Interviewer: The target is a PepSY domain-containing protein from Bacillota.

Its sequence is: MKSMFVKGGIALALAAAFGVNAPVVDAASIVPVQPTVAVVDANHAAIVGANTLLNAFIQQHPKAAITEIAFDGEDGQIKYEVEGFDSTGKYELKYNYNTNQIGETKEGAYKVSLEKKAFDPTRILTPDAVVNFAFAQTKGQATSLNSWSVKNEKGRFVYDVEFGAANHQEIEVHVDAFTGELVSVKGVK

The starting minibinder is: QSAARRAGYVKGGLMTPEHQAVFYEVYEKNKDLDDDEAIKAKIRPALREEFFRTNPPTPEGEEAFERALAELERLFDLLMQLRRASQ

The two are predicted to dock like this:
């Protein structure tokens, strides 16, 4: 079987996210709490499609700065969003992976206040590494990956990762997008 | 708006900057042909040449190429949808 397909999708991204020659390629799987198969599959799909949409955004708006990247996997959906701006305005691309349909919306005019919301997508931790780390913080209670987004929250760039849990409960984990510092965990019993 | 703001953010992913450059060069030269399969047919050999310049031509390498190609063909489909919607 394709060892690169299984190992490379999670372990390689995790090592890259922390930027070191880690002695263990699959650091998240060494922790006693491991992602479920459903969470692993959704996380892998999430990073591929989000990266594709980011590339489409920059091709559409070559001078744009990025302000948000998001994934929504709730209710069997695989949807992505990218938001950014340039001198002509603020824009959002929405992509539905299931239907292979993409659409653009102009969200508003350029405003200088958007500049502080911009981040360099190549400098943040990758979504799959963050989701794996966030899943470990759920102490085995997460049953599905609902969504994640990365954007500025009060001057700090954070991933907001949401998991489903038993009895329609939700778990929300915030992780610093540049350092990997755990910011908060909500919903873990 | 540095080049870093425009790059994909997954290191070790299916596309390198070199793969992206090859894709965009072929795409920009051919996007007006109005024949998606013909354009994809030009992308495949160009990407294959670049991919195997630095990767071994093993079964694992061929699988990695197919995944990278599939990702770029999906990106192509999205770009054409956006372009057509703006026309």
């Amino acid at each position: 079987m394709k060892s690169m397909f299984v190992k490379g999708g999670i372990a390689l991204a995790l090592a890259a996210a922390f930027g070191v020659n880690a002695p263990v390629v699959d650091a998240a799987s060494i922790v006693p709490v491991q992602p479920t198969v459903a969470v692993v599959d959704a996380n892998h799909a999430a990073i591929v499609g989000a990266n594709t949409l980011l590339n489409a955004f920059i091709q559409q708006h070559p001078k744009a700065a990025i302000t948000e990247i998001a994934f929504d996997g709730e209710d069997g959906q695989i949807k992505y969003e990218v938001e950014g701006f340039d001198s002509t305005g603020k824009y959002e691309l929405k992509y539905n992976y299931n239907t292979n349909q993409i659409g653009e919306t102009k969200e508003g005019a350029y405003k200088v206040s958007l500049e502080k919301k911009a981040f360099d997508p190549t400098r943040i931790l990758t979504p799959d590494a963050v989701v794996n780390f966030a899943f470990a913080q759920t102490k085995g209670q997460a049953t599905s990956l609902n969504s994640w987004s990365v954007k500025n929250e009060k001057g700090r760039f954070v991933y907001d990762v949401e998991f489903g849990a038993a009895n329609h409960q939700e778990i929300e984990v915030h992780v610093d997008a540049f350092t990997g510092e755990l910011v908060s965990v909500k919903g873990v019993k | 708006q540095s080049a870093a703001r425009r790059a994909g953010y997954v290191k070790g992913g299916l596309m390198t900057p070199e793969h992206q450059a090859v894709f965009y060069e072929v795409y920009e030269k051919n996007k007006d042909l109005d024949d998606d399969e013909a354009i994809k047919a030009k992308i495949r050999p160009a990407l294959r040449e670049e991919f195997f310049r630095t990767n071994p031509p093993t079964p694992e390498g061929e699988e990695a190429f197919e995944r990278a190609l599939a990702e770029l063909e999906r990106l192509f489909d999205l770009l054409m949808q956006l372009r057509r919607a703006s026309q």

Designer: All structures and binding effects here come from computation, not from measurement.

Interviewer: What does V10S do in the binder's loop?

Designer: It scores below the starting design. Val10 rests against the target's Ile47, Asn51 and Thr126, and with serine there is no reliable predicted pose. A small polar side chain probably cannot cover that partly nonpolar patch as valine's methyl groups do.

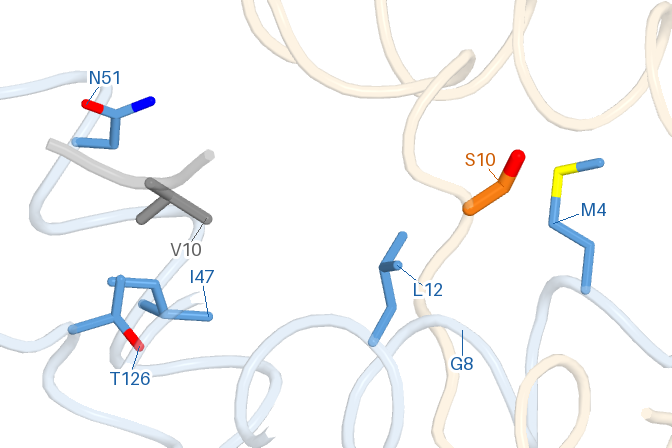
V10S overlaid on the earlier pose, with the old side chain gray, the new one orange and target residues, including Ile47, Asn51 and Thr126, blue. The close-ups each come from a single predicted structure, whose polar contacts are dashed; some don't hold up in repeat predictions, and the text doesn't count them.

Interviewer: And E71L, in the binder's third helix?

Designer: That scores far below the start. Glu71 lies against the target's Val48, so leucine might seem a natural partner, yet the variant cannot be placed with confidence. The position may need polarity or charge, though that contact doesn't show why.

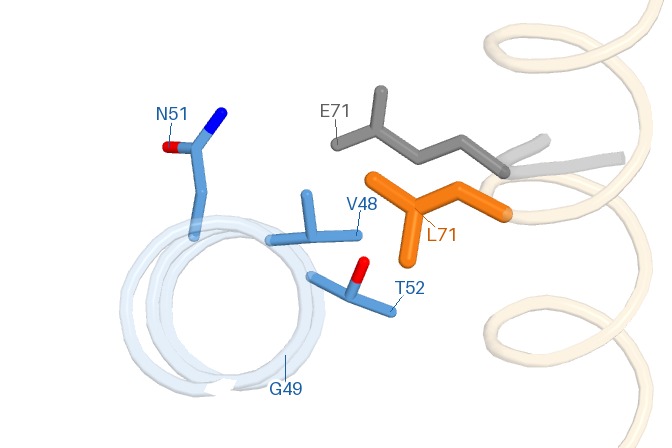
E71L on the earlier pose, with the target's Val48, Asn51 and Thr52.

Interviewer: How does L82P fare?

Designer: It scores far below the start. Leu82, late in the third helix, fits against the target's Gln60, Leu93 and Ile102. With proline, the binding geometry is uncertain. Losing that hydrophobic packing is a likely cause, and proline may distort the helix too.

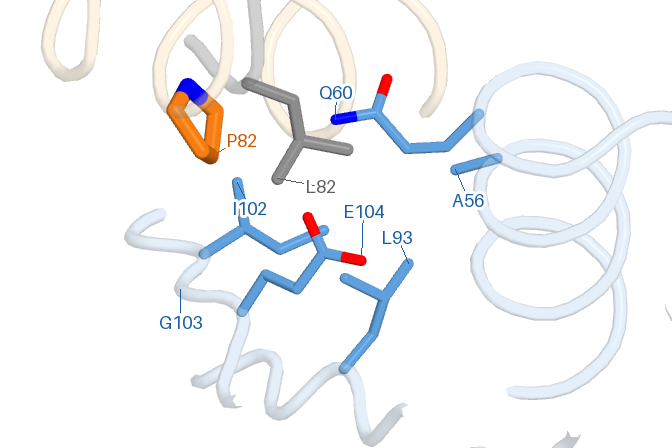
L82P on the earlier pose, with the target's Gln60, Leu93 and Ile102.

Interviewer: What about L79Y, a turn earlier?

Designer: The variant scores far below the start. Leu79 meets Ala56 and Gln59 on the target's helix, while tyrosine yields no dependable pose. I suspect the space between the helices suits leucine but is too tight for a long, rigid aromatic side chain.

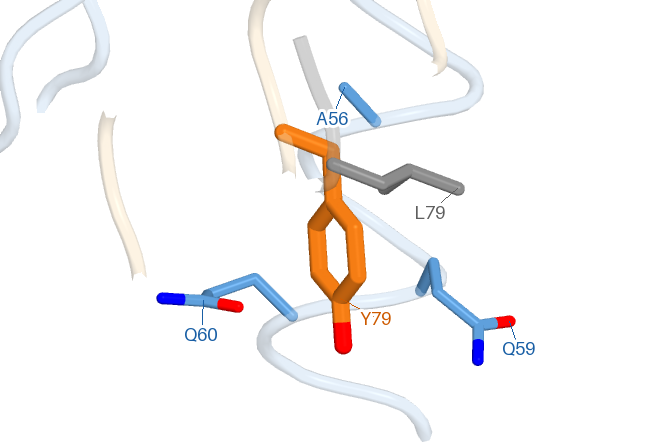
L79Y superimposed on the earlier pose, beside the target's Ala56, Gln59 and Gln60.

Interviewer: What happens with E63Q?

Designer: It scores below the start. Glu63 sits in the third helix without any lasting contact with the target, yet the glutamine variant has no convincing placement. The contacts don't explain this.

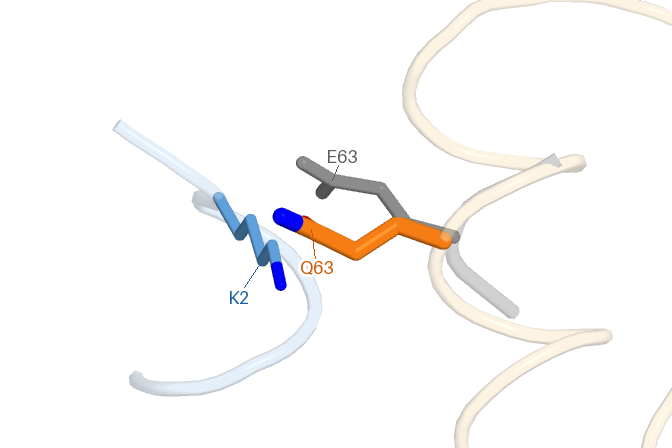
E63Q on the earlier pose, with the target's Lys2.

Interviewer: Back in the loop, what about Y9Q?

Designer: That scores below the start. Tyr9 hydrogen-bonds through its backbone to the target's Asn51 and nestles against Leu54, Ile69, Pro121 and Pro127. Glutamine leaves the pose in doubt. It has the same backbone, so the likelier loss is tyrosine's broad side chain over those nonpolar target residues.

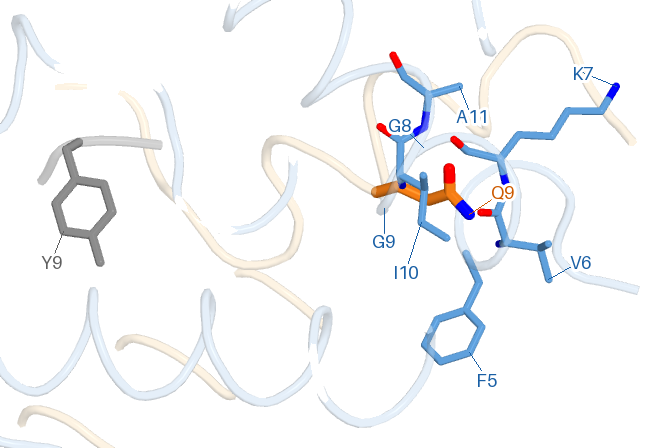
Y9Q on the earlier pose, with target residues Phe5 through Ala11.

Interviewer: How does D77N compare?

Designer: It scores far below the start. Asp77, in the third helix, only grazes the target's Asn100, and no trustworthy pose emerges with asparagine. The edit removes a charge while roughly keeping the shape, but so faint a contact can't account for the drop.

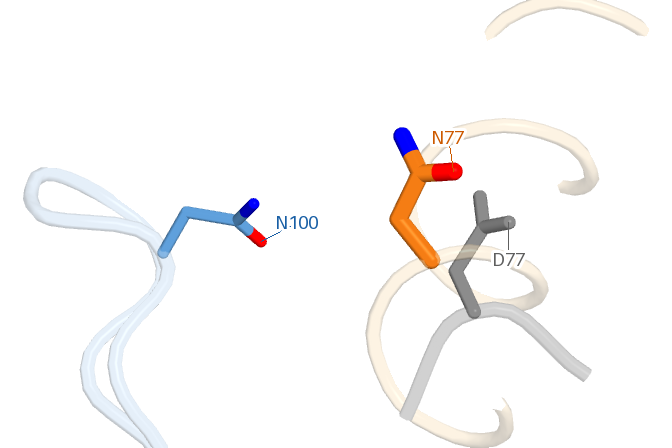
D77N with the target's Asn100.

Interviewer: And Q81D, a turn further along?

Designer: This scores far below the start as well. Gln81 hydrogen-bonds to the target's backbone at Asn100 and Ile102 and leans on Ile102. The aspartate variant has no clear binding mode. Aspartate is shorter and lacks the amide donor, so it probably cannot pair with that strand in the same way.

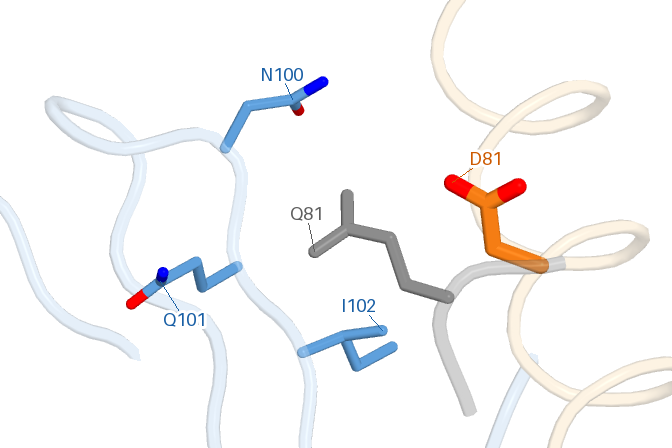
Q81D with the target's Asn100, Gln101 and Ile102.

Interviewer: What comes of K11L in the loop?

Designer: It scores above the start and becomes the working design. Lys11 hardly reaches the target's Thr126, whereas Leu11 settles against its Asn51 and Pro127. The binder shifts, with Tyr9 leaving the target's Ile69 and Pro127, and Val10 leaving its Ile47. Leucine plausibly suits this largely nonpolar area better than a charged lysine, enough to offset those losses.

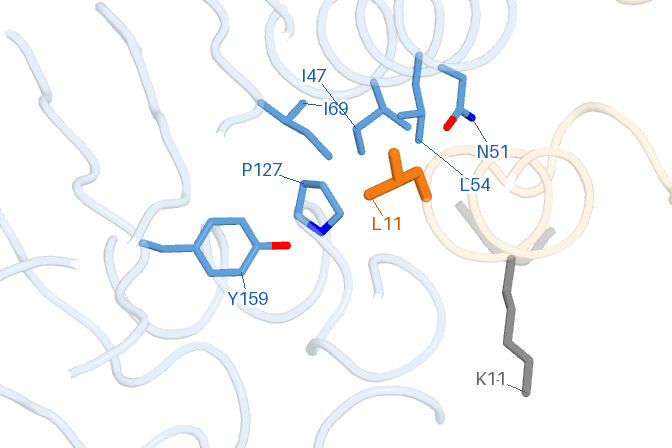
K11L with the old binder laid onto the new pose, among the target's Asn51, Leu54, Ile69 and Pro127.

Interviewer: With Leu11 in place, what does R74P do?

Designer: It scores far below the working design, where Arg74 extends from the third helix along the target's Thr52, Tyr95 and Tyr97. Proline gives no credible pose. It cannot reach across those rings, and without a backbone amide hydrogen it probably disrupts the helix.

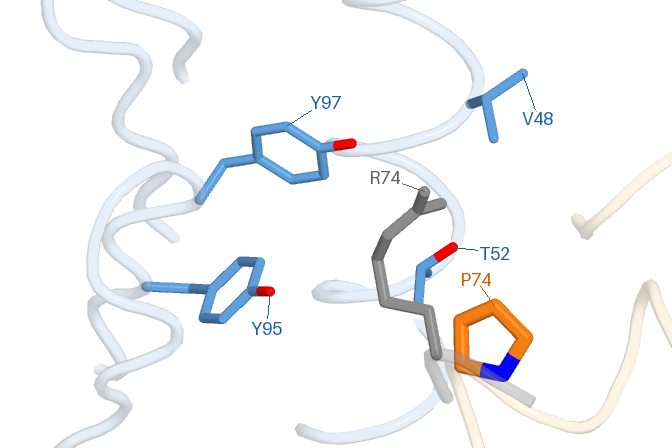
R74P with the target's Thr52, Tyr95 and Tyr97.

Interviewer: What about L14Y/S86K together?

Designer: The pair scores above the working design, and both edits are kept. In the loop, Leu14 touches the target's Val48. Tyr14 retains that contact, adds packing against the target's His44 and hydrogen-bonds to it. At the end of the third helix, Ser86 has no stable partner, while Lys86 forms a salt bridge with the target's Glu104.

The pose also moves, bringing the binder's Arg6 and Tyr9 onto the target's Ile58 and letting Glu71 hydrogen-bond to the target's Asn51. Either edit could help, and their contributions can't be separated.

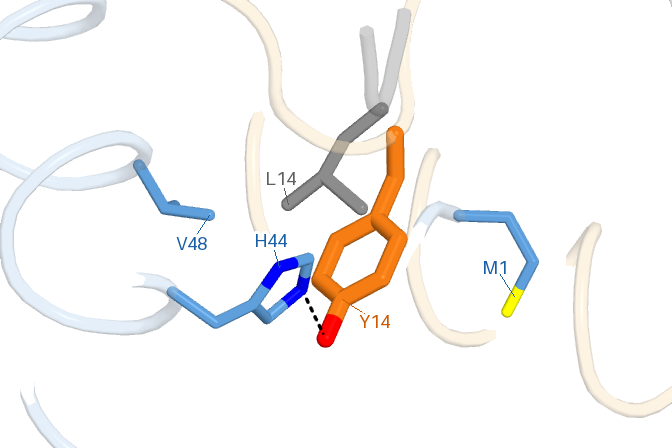
L14Y with the target's His44 and Val48.

Interviewer: How does E71Q turn out?

Designer: It scores far below the new working design. Gln71 still touches the target's Val48 but loses the hydrogen bond to its Asn51. The binder shifts, taking Arg6 off the target's Ile58, and Tyr9 off its Leu54 and Ile58. Since both leucine and glutamine do poorly here, I infer that the negative charge may matter more than any single contact.

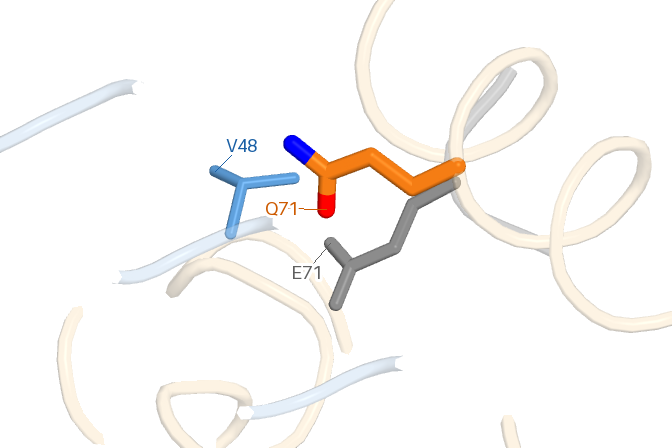
E71Q beside the target's Val48, with the old binder laid onto the new pose.

Interviewer: And Y9F?

Designer: That scores below the working design. Tyr9 lies against the target's Leu54, Ile58 and Pro121, while Phe9 merely brushes its Thr122 and Ile124. In the altered pose, the binder's Arg6 leaves the target's Ile58, and Leu11 loses its backbone hydrogen bond to the target's Asn51 and its contact with Ile69. Taken with Y9Q, this suggests that both ring and hydroxyl help seat the loop.

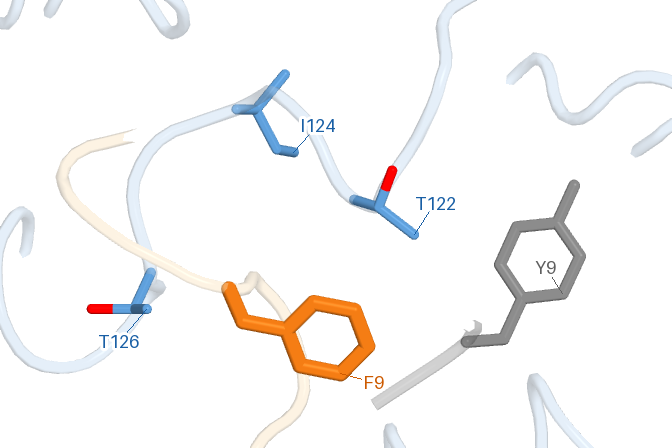
Y9F near the target's Thr122 and Ile124, with the old binder laid onto the new pose.

Interviewer: What does L78N do in the third helix?

Designer: The variant scores far below the working design. Leu78 sits against the target's Tyr95 and Ile102, and with asparagine the complex is no longer confidently predicted. A polar amide is presumably a poor match for an aromatic ring and a branched hydrocarbon.

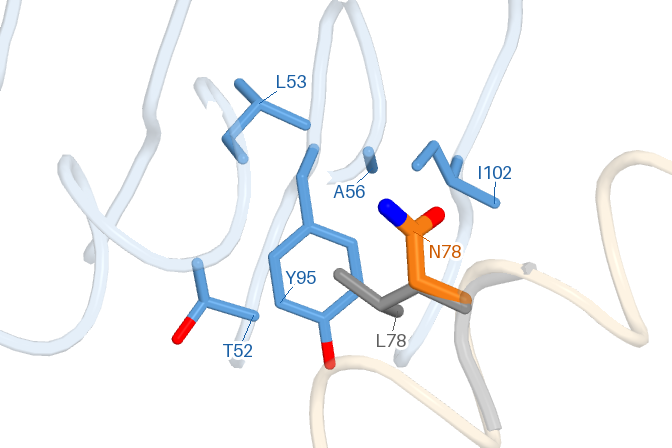
L78N on the earlier pose, with the target's Tyr95 and Ile102.

Interviewer: How about G13F/E28S?

Designer: Together they score far below the working design. In the loop, Gly13 skims the target's Ile47 and Val48, and Phe13 presses against both, plus His44. In the first helix, Glu28 hydrogen-bonds to the target's Gln59, while Ser28 holds no consistent contact. The binder also moves, pulling Arg6 and Tyr9 from the target's Ile58, and Leu11 from its Leu54. The ring may displace the loop, the lost bond may matter, or both.

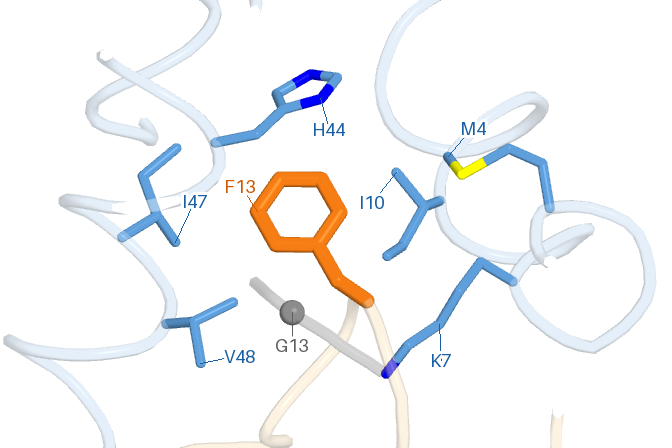
G13F with the target's His44, Ile47 and Val48.

Interviewer: What happens with E63A?

Designer: It scores above the working design and is carried forward. Neither Glu63 nor Ala63 keeps contact with the target, so the interface offers no explanation. Alanine favors helices and may steady the third one. Removing the charge alone seems an unlikely reason, given E63Q.

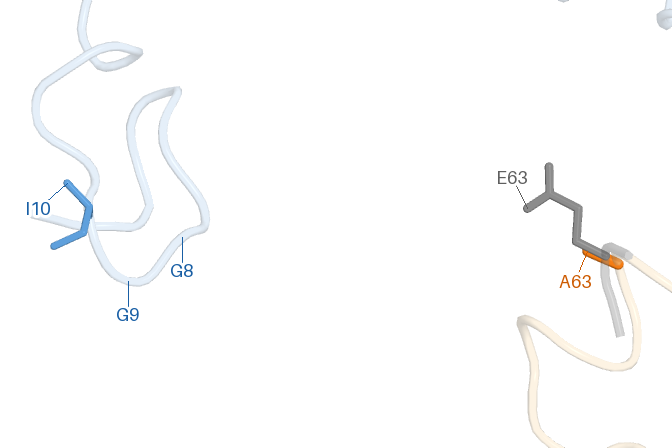
E63A with the target's Gly8, Gly9 and Ile10.

Interviewer: And M15A, in the loop?

Designer: This scores above the working design and joins it. Met15 has only glancing contact with the target's Asn51 and Asn55, and Ala15 has none that persists. The binder's Arg74 gains packing against the target's Tyr95. Meanwhile, its Tyr24, Glu71 and Lys86 lose hydrogen bonds to the target's Asn55 backbone, Asn51 and Gln60, respectively. Trimming a flexible, little-used side chain may help, but the contacts don't clearly explain the gain.

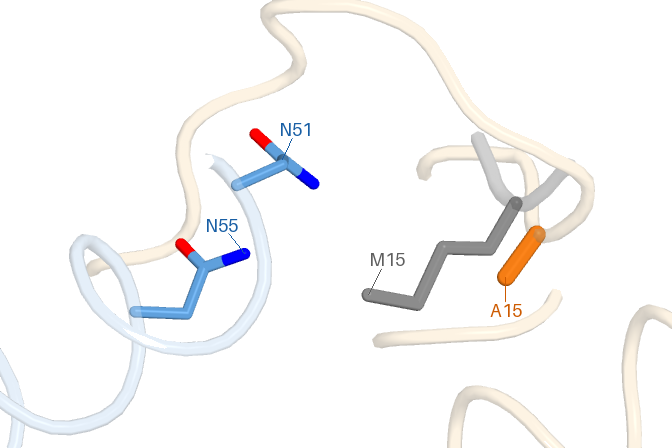
M15A with the target's Asn51 and Asn55.

Interviewer: What does L82G do?

Designer: It scores far below the working design, so leucine stays. Leu82 covers the target's Gln60, Leu93 and Ile102, and glycine leaves the pose unresolved. Like proline, it removes the large hydrophobic side chain and is unfavorable in a helix, so either effect could be responsible.

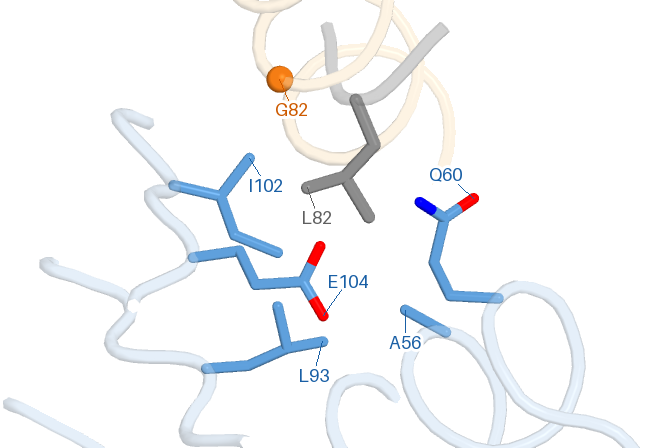
L82G on the earlier pose, with the target's Gln60, Leu93 and Ile102.

Interviewer: Which design comes out best overall?

Designer: The one carrying K11L/L14Y/M15A/E63A/S86K. It scores far above the start, and its interface is predicted with confidence.

Its sequence is: QSAARRAGYVLGGYATPEHQAVFYEVYEKNKDLDDDEAIKAKIRPALREEFFRTNPPTPEGEAAFERALAELERLFDLLMQLRRAKQ

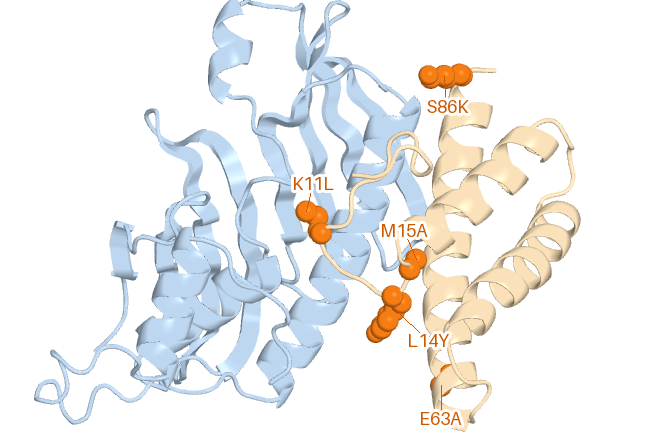
The whole final complex, with the target pale blue, the binder pale orange and side chains that differ from the start as orange spheres.

Interviewer: So what does this target want from a binder?

Designer: The predictions favor an unbroken third helix with a leucine face. Leu75 and Leu79 meet the target's helix around Ala56, while Leu78 and Leu82 cover its strand residues Leu93, Tyr95 and Ile102. Around that face they favor long polar side chains: a charged Glu71 by the target's Val48, Arg74 along its Tyr95 and Tyr97, and Gln81 bonding to its backbone at Asn100 and Ile102. From the first helix, Tyr24 and Glu28 meet the target's Gln59.

In the loop, they favor Tyr9 with its hydroxyl and a hydrophobic Leu11, both near the target's Asn51 and Leu54. Tyr14, which reaches the target's His44, is favored jointly with Lys86, and alanine suits binder positions 15 and 63.

They argue against proline or glycine at the helix's contact positions, a polar residue at 78, a bulky ring at 79, a short acid at 81, serine at 10, and neutralizing the binder's Glu71 or Asp77.